The target is the suppressor of cytokine signaling protein from Megalocytivirus.

Target sequence: MCSSSAPPASSAQWRSDRFPLFSCKEDYNIIMDTARHLERSGFYWGPLGVEEAHRMLRTSALGSFLIRDSRQRDVLFTLSYHSVSGPMSVRIEYKEKQFSLAGSKRSFSSIFVLLDHYISAPQNILGAPYMKQAQTQ

Starting nanobody, numbered sequentially along the chain: QVQLVESGGGLVQPGGSLRLSCAASRSLSSFFQMGWYRQAPGKERESVASHILSLPPNYADSVKGRFTISRDNAKNTVYLQMNSLKPEDTAVYYCTTILYTGSGDSWGQGTQVTVSS

A model of the two together, with the target as the first chain:
Amino acid sequence: MCSSSAPPASSAQWRSDRFPLFSCKEDYNIIMDTARHLERSGFYWGPLGVEEAHRMLRTSALGSFLIRDSRQRDVLFTLSYHSVSGPMSVRIEYKEKQFSLAGSKRSFSSIFVLLDHYISAPQNILGAPYMKQAQTQ
Amino acid sequence: QVQLVESGGGLVQPGGSLRLSCAASRSLSSFFQMGWYRQAPGKERESVASHILSLPPNYADSVKGRFTISRDNAKNTVYLQMNSLKPEDTAVYYCTTILYTGSGDSWGQGTQVTVSS
């Protein structure tokens, strides 16, 4: 059974060219399955950079959102969305089999439960991402 | 493992209607994505209608306004109401779902829809 405290290995046991090295097969399988389902969602933009993501969102309706790869090694995905204050990005963290938005105390067993939570949230929650429709490819 | 069983296909005249059903072996609340694809002879499989997360349904341009995806949570069944059918709607229609927590997609066996005079 994997532990969230498993030490980083000097050589990865399980590798991906787009994601951090994994020391645990369960975590690798969870993230690879997540990525596969994101690919089918239509709102996963892969390695799209923040500048292009925000440019695209700026011309989309308020509440448009997408998922993209994170540029940081320890962070897998980034949520980008068009808030009333302009395009915003927030990192999606993975720890102990749970996903969360950076800075949030809420965590979820799947990125899709996380996304649905915020899509369903009231519009005026301070600090929550404003999400109403997917930015699809 | 999720099992999906489609029904409701058949032969119908142009302008007619059909309602496809997809009975799922799990509560519909366990899927983040539910949808209908179709494959006509000699063509690639294409998305027809989908419902992802709590977002409004999405439809292919060729069926928008004529087809409606819906669900009955009590019966664990997803529907595709197809109105104003055209010969180009002739295809095998597949139900598909993805669990919030699962690995891999689930697909039904397909149901044939034939629109012909």
């Amino acid at each position: 059974m994997c532990s969230s405290s498993a030490p980083p290995a000097s050589s990865a046991q399980w590798r991906s060219d787009r994601f951090p090295l994994f020391s645990c097969k369960e975590d690798y399988n969870i993230i690879m399955d997540t990525a596969r389902h994101l690919e089918r969602s239509g709102f996963y933009w892969g390695p799209l950079g923040v500048e292009e993501a925000h440019r695209m969102l700026r011309t989309s309706a308020l509440g448009s959102f997408l998922i993209r790869d994170s540029r940081q090694r320890d962070v897998l995905f980034t949520l980008s969305y068009h808030s009333v204050s302009g395009p915003m990005s927030v990192r999606i963290e993975y720890k102990e089999k749970q996903f969360s938005l950076a800075g949030s105390k809420r965590s979820f067993s799947s990125i899709f439960v996380l996304l649905d939570h915020y899509i369903s949230a009231p519009q005026n929650i301070l600090g929550a991402p404003y999400m109403k429709q997917a930015q699809t490819q | 493992q999720v099992q999906l069983v489609e029904s409701g296909g058949g032969l119908v005249q142009p302008g007619g209607s059909l309602r496809l059903s997809c009975a799922a072996s799990r509560s519909l609340s366990s899927f983040f994505q539910m949808g209908w694809y179709r494959q006509a002879p000699g063509k690639e499989r294409e998305s027809v209608a989908s419902h992802i997360l709590s977002l409004p349904p999405n439809y292919a341009d060729s069926v928008k306004g004529r087809f409606t995806i819906s669900r009955d949570n009590a019966k664990n069944t997803v529907y595709l109401q197809m109105n104003s059918l055209k010969p180009e709607d002739t295809a095998v229609y597949y139900c598909t779902t993805i669990l919030y927590t699962g690995s891999g997609d689930s697909w039904g066996q397909g149901t044939q829809v034939t629109v012909s005079s």

Every structure and effect below is a computational prediction, with no experiment to confirm it.

The first candidate changes the binder's tyrosine 100 to glycine, in CDR3, and predicted affinity falls sharply. Tyr100 lies against the target's Phe112 and Val113 and hydrogen-bonds to Asp116, while its backbone bonds to Ser110. With glycine, no reliable complex emerges, plausibly because the side-chain contacts vanish and the loop loosens.

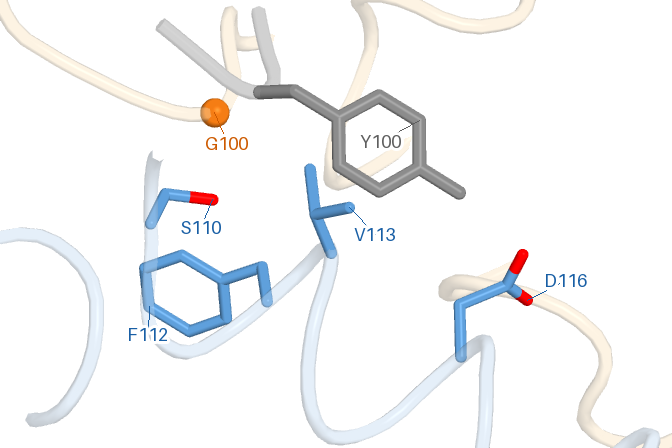
Tyrosine 100 to glycine, with the old side chain in gray, the new residue in orange and target Ser110, Phe112, Val113 and Asp116 in blue. Each close-up shows one of several predicted models, with close polar atoms joined by dashes; the text goes by what most predictions agree on, which may be fewer bonds.

Changing phenylalanine 32 to tyrosine in CDR1 and glycine 104 to aspartate in CDR3 gives a poorer predicted binder than the start. Tyr32 keeps the ring's contacts with target His37 and Phe112. Asp104 gains a salt bridge to target Arg36, which glycine only grazes, and the binder's Ser103 backbone bonds to His37. These added contacts do not explain the loss.

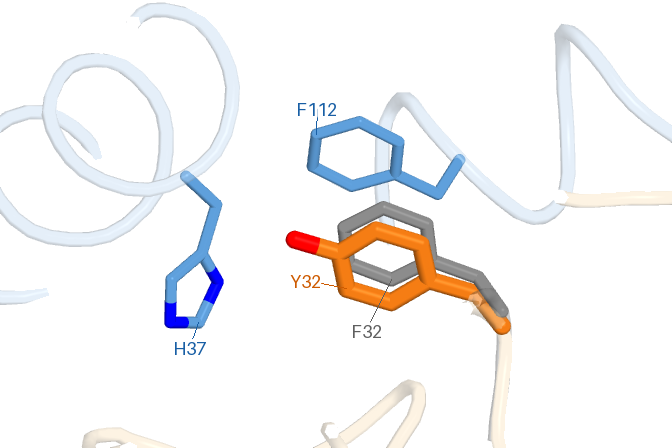
Phenylalanine 32 to tyrosine, beside target His37 and Phe112.

A candidate combining phenylalanine 32 to valine with isoleucine 98 to aspartate is predicted to bind far more weakly. In the starting design, Phe32 covers target His37 and Phe112, and Ile98 of CDR3 rests on His37 and Arg40. The variant cannot be placed with confidence, perhaps because so much hydrophobic surface goes at once.

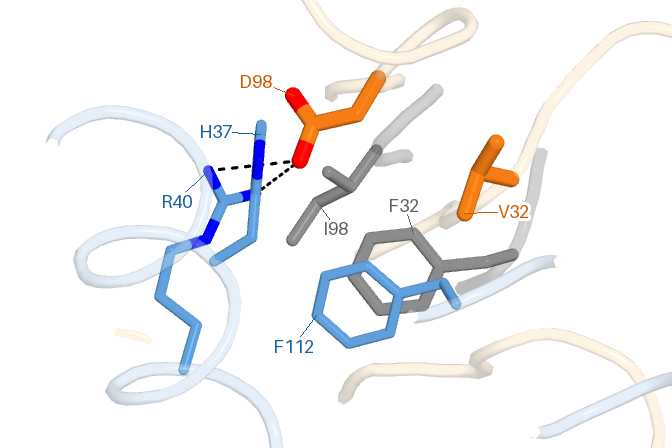
Isoleucine 98 to aspartate and phenylalanine 32 to valine, with target His37, Arg40 and Phe112.

Aspartate 105 to tyrosine, in CDR3, is expected to hurt badly. Asp105 lies against target Arg40 and forms a salt bridge with it. A bulky, neutral ring cannot supply that charge pairing, which may be why the binding mode becomes uncertain.

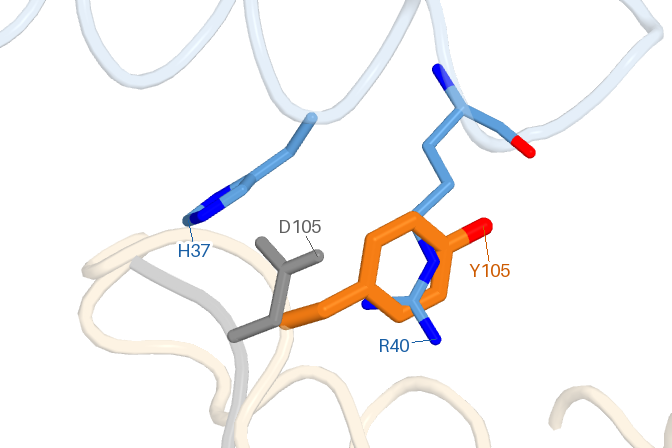
Aspartate 105 to tyrosine, laid onto the earlier pose near target His37 and Arg40.

With isoleucine 52 to asparagine in CDR2 and serine 103 to histidine in CDR3, predicted affinity rises. Asn52 gives up isoleucine's contact with target Ser41, and His103, like serine, only brushes Asp33 and His37. Nearby, the binder's Gln33 gains a hydrogen bond to the Ser41 backbone. Its Phe32 leaves target His37 and reaches Phe43 and Leu115, while its Leu53 withdraws from Phe43 and Phe112. A more hydrophobic seat for Phe32 may explain the gain, though neither change is isolated. Both enter the running best.

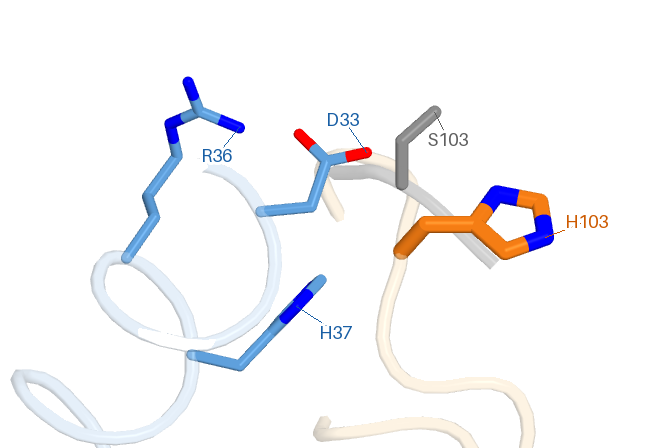
Serine 103 to histidine, with target Asp33, Arg36 and His37.

Pairing phenylalanine 32 to valine with serine 54 to arginine, in CDR2, is predicted to be very harmful. In the running best, Phe32 nestles among target Phe43, Phe112 and Leu115, while Ser54 hydrogen-bonds to Asp116 and Ser120 and touches Ile119. The candidate has no dependable pose. Valine may be too short for that patch, arginine too large for serine's place, or both.

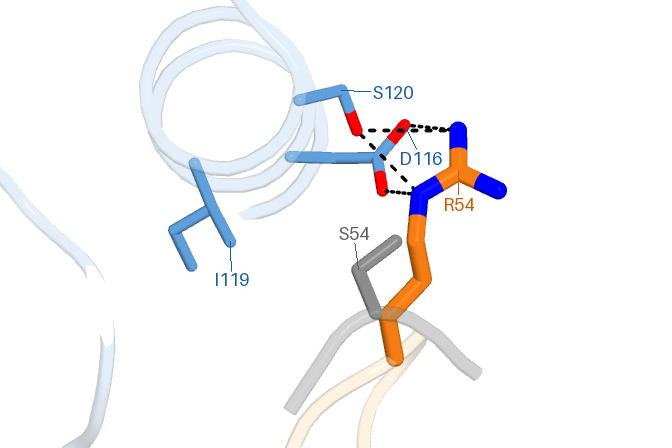
Serine 54 to arginine, with target Asp116, Ile119 and Ser120.

Glycine 102 to asparagine, in CDR3, leaves predicted affinity about level. Glycine's backbone hydrogen bond to target His37 gives way to a glancing contact, suggesting that this bond is dispensable. The change is not kept.

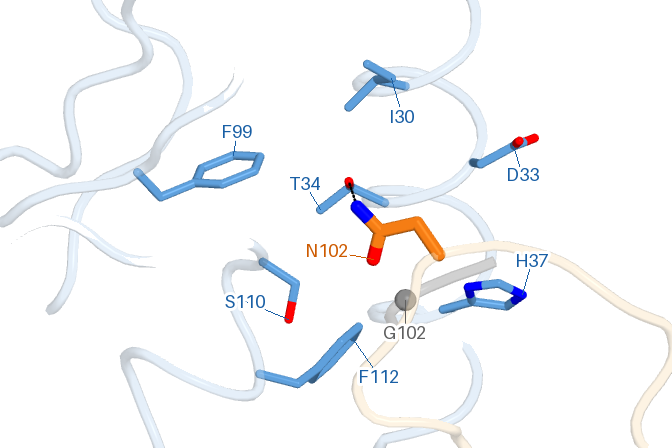
Glycine 102 to asparagine, with target residues including Asp33, Thr34, His37 and Phe112.

Changing tyrosine 100 to leucine yields a better predicted binder. The backbone bond to target Ser110 survives, and the side chain shifts from Val113 and Asp116 to Phe112 and Val113, a nonpolar pair that leucine plausibly fits well. Elsewhere, binder Leu53 meets target Asp116 and binder Leu55 reaches Gln133. The binder's Ser54 loses its Asp116 bond and Ile119 contact, and its Gln33 stops packing against Ser41. Leu100 is carried forward.

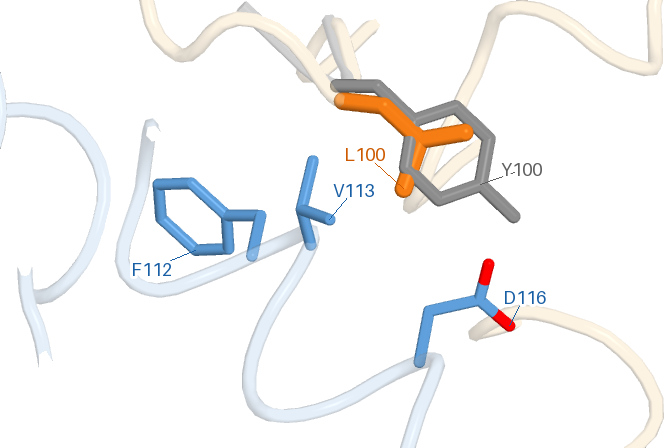
Tyrosine 100 to leucine, with target Phe112, Val113 and Asp116.

The next candidate changes threonine 101 to serine and histidine 103 back to serine, and is predicted to bind more tightly. Both CDR3 positions stay at the fringe, 101 by target Ser110 and 103 by His37. Binder Phe32 gains target Ile119, whereas Leu55 loses target Gln133 and Leu100 loses target Phe112. Smaller side chains may let the loop settle, but the contacts offer no clear cause. This becomes the running best.

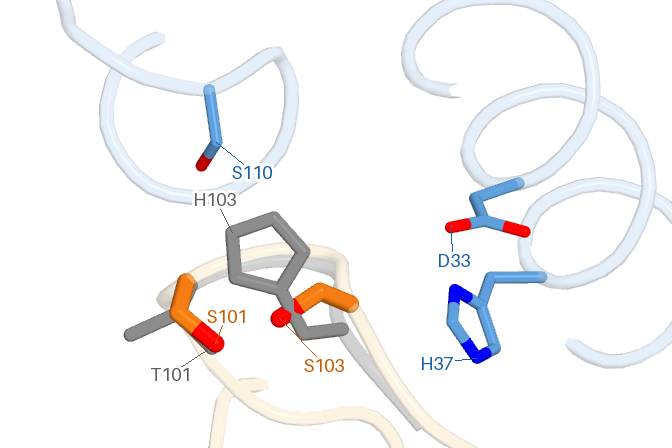
Histidine 103 to serine and threonine 101 to serine, with target Asp33, His37 and Ser110.

Leucine 99 to proline, in CDR3, is predicted to be harmless but brings no clear gain. Leucine only skims target Phe112, whereas proline rests against His37. The binder's Gly102 meanwhile loses its backbone bond to that histidine, so the effects may cancel. The running best stands.

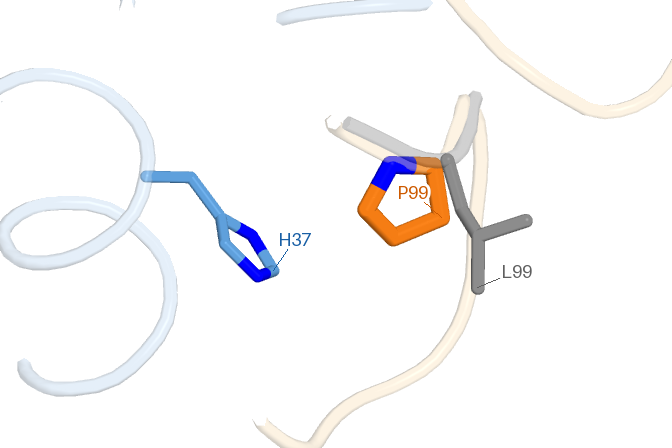
Leucine 99 to proline, beside target His37.

With serine 30 to aspartate, in CDR1, predicted affinity is essentially unchanged. Neither residue makes lasting contact with the target, so the new charge has no evident partner. Serine stays.

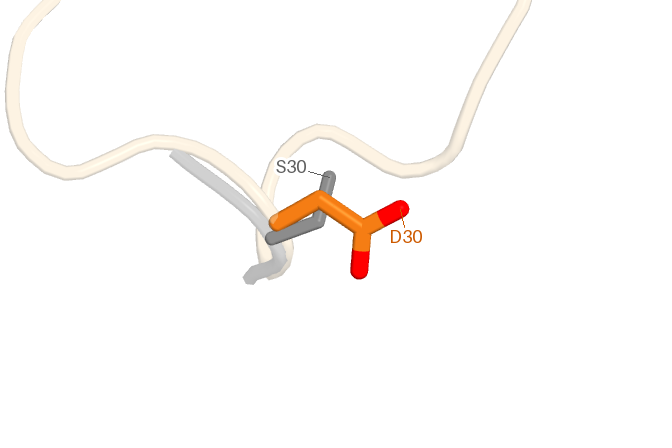
Serine 30 to aspartate, with no target residue close enough to draw.

Threonine 97 to lysine, in CDR3, makes a far poorer predicted binder. The Thr97 backbone hydrogen-bonds to target Arg40, and with lysine no trustworthy arrangement is found. Since lysine has the same backbone groups, its long, charged side chain may instead disturb the base of the loop or repel the arginine.

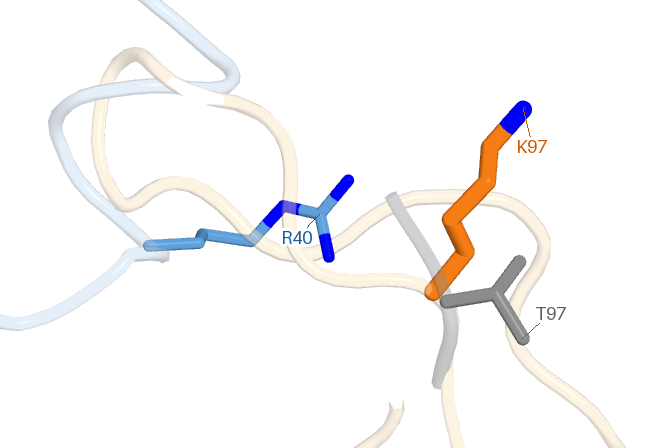
Threonine 97 to lysine, laid onto the earlier pose beside target Arg40.

Asparagine 58 to leucine in CDR2, together with threonine 97 to glutamate, sends predicted affinity steeply down. In the running best, Asn58 touches target Thr136 and Thr97 holds Arg40, but the variant has no convincing placement. The leucine could contribute. Still, poor results with both charges at 97 suggest a problem of loop shape more than simple repulsion.

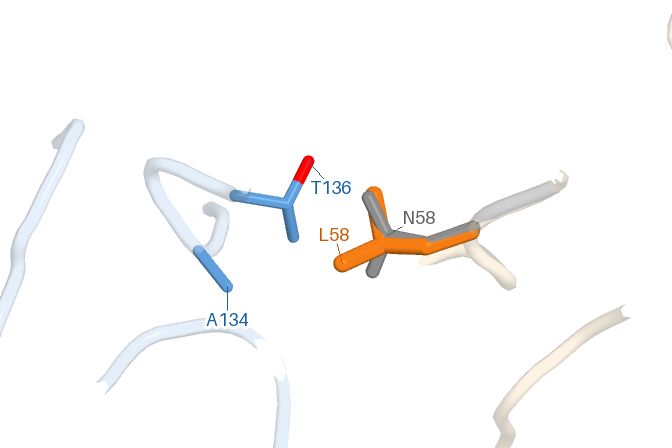
Asparagine 58 to leucine, laid onto the earlier pose near target Ala134 and Thr136.

Changing asparagine 58 to tyrosine and serine 101 to tyrosine is expected to hurt. Tyr58 keeps the contact with target Thr136, and Tyr101 leans on Val113 where serine only grazes Ser110. Binder Gly102 loses its bond to target His37, but that loss is tolerated in other candidates, so the contacts leave the decline unexplained.

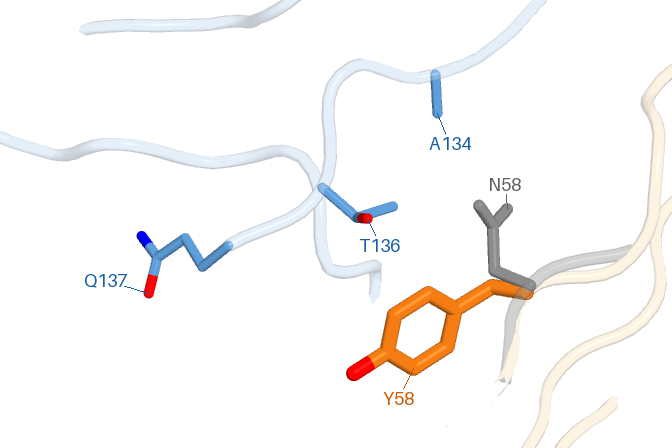
Asparagine 58 to tyrosine, with target Ala134, Thr136 and Gln137.

Methionine 34 to valine in CDR1, combined with leucine 99 to proline, is predicted to be helpful. Pro99 again meets target His37 as binder Gly102 loses its bond there, and binder Ser103 now touches target Asp33. Neither residue at 34 has steady contact with the target. Because proline alone is neutral, valine appears to matter, by itself or jointly with proline, perhaps by repacking the nanobody beneath its loops. Both changes are kept.

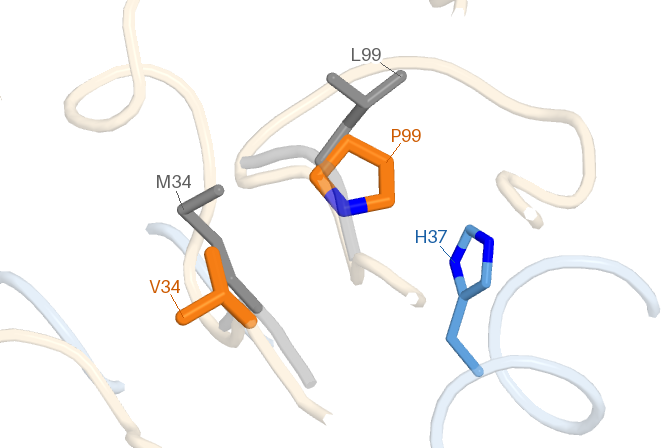
Leucine 99 to proline and methionine 34 to valine, with target His37.

A candidate with leucine 55 to tyrosine in CDR2 and threonine 96 to glutamine in CDR3 is predicted to bind more weakly. Leu55 sits against target Phe65, Ile119 and Lys132, whereas tyrosine lies on Gln133 and Ala134. Binder Leu53 loses target Asp116 and Ile119, though binder Phe32 picks up Asp116. Gln96 presses on target Arg40, which threonine hardly reaches, and binder Asp105 gains a salt bridge to it, but Thr97 loses its backbone bond. The lost hydrophobic packing may outweigh these gains, although the changes are not tested separately.

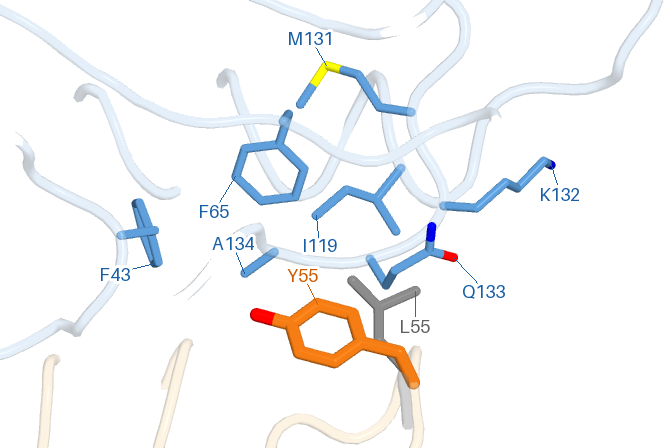
Leucine 55 to tyrosine, with target residues including Phe65, Ile119, Lys132, Gln133 and Ala134.

The overall best is a far better predicted binder than the start. It carries methionine 34 to valine, isoleucine 52 to asparagine, leucine 99 to proline, tyrosine 100 to leucine and threonine 101 to serine.

Final sequence: QVQLVESGGGLVQPGGSLRLSCAASRSLSSFFQVGWYRQAPGKERESVASHNLSLPPNYADSVKGRFTISRDNAKNTVYLQMNSLKPEDTAVYYCTTIPLSGSGDSWGQGTQVTVSS

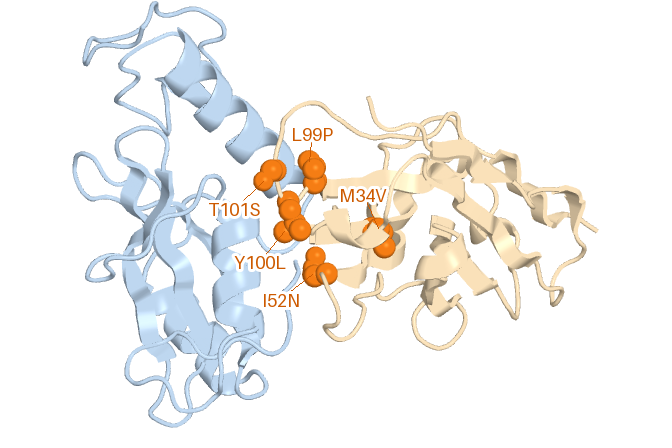
The final complex, with the target in pale blue, the binder in pale orange and side chains that differ from the start as orange spheres.

The predictions favor hydrophobic coverage of the target's helix from Phe112 to Ile119 and the adjoining Phe43 and Phe65. The binder supplies this with a phenylalanine ring at 32 and leucines at 53, 55 and 100, the last also bonding through its backbone to target Ser110.

Around target His37, Arg40 and Ser41, they favor nonpolar packing from the binder's Ile98, Pro99 and framework Trp107. Hydrogen bonds come from its Gln33, its framework Tyr37 and the backbones of Thr97 and Gly104. Serines at 101 and 103, asparagine at 52 and valine at 34 belong to favored combinations despite little direct contact.

The clearest things to avoid in the binder are glycine at 100, lysine at 97 and tyrosine in place of Asp105. Paired changes also caution against shrinking Phe32, putting acidic residues at 97 or 98, and adding bulk at 54, 55, 58 or 101. A new salt bridge or extra contact does not by itself ensure higher predicted affinity.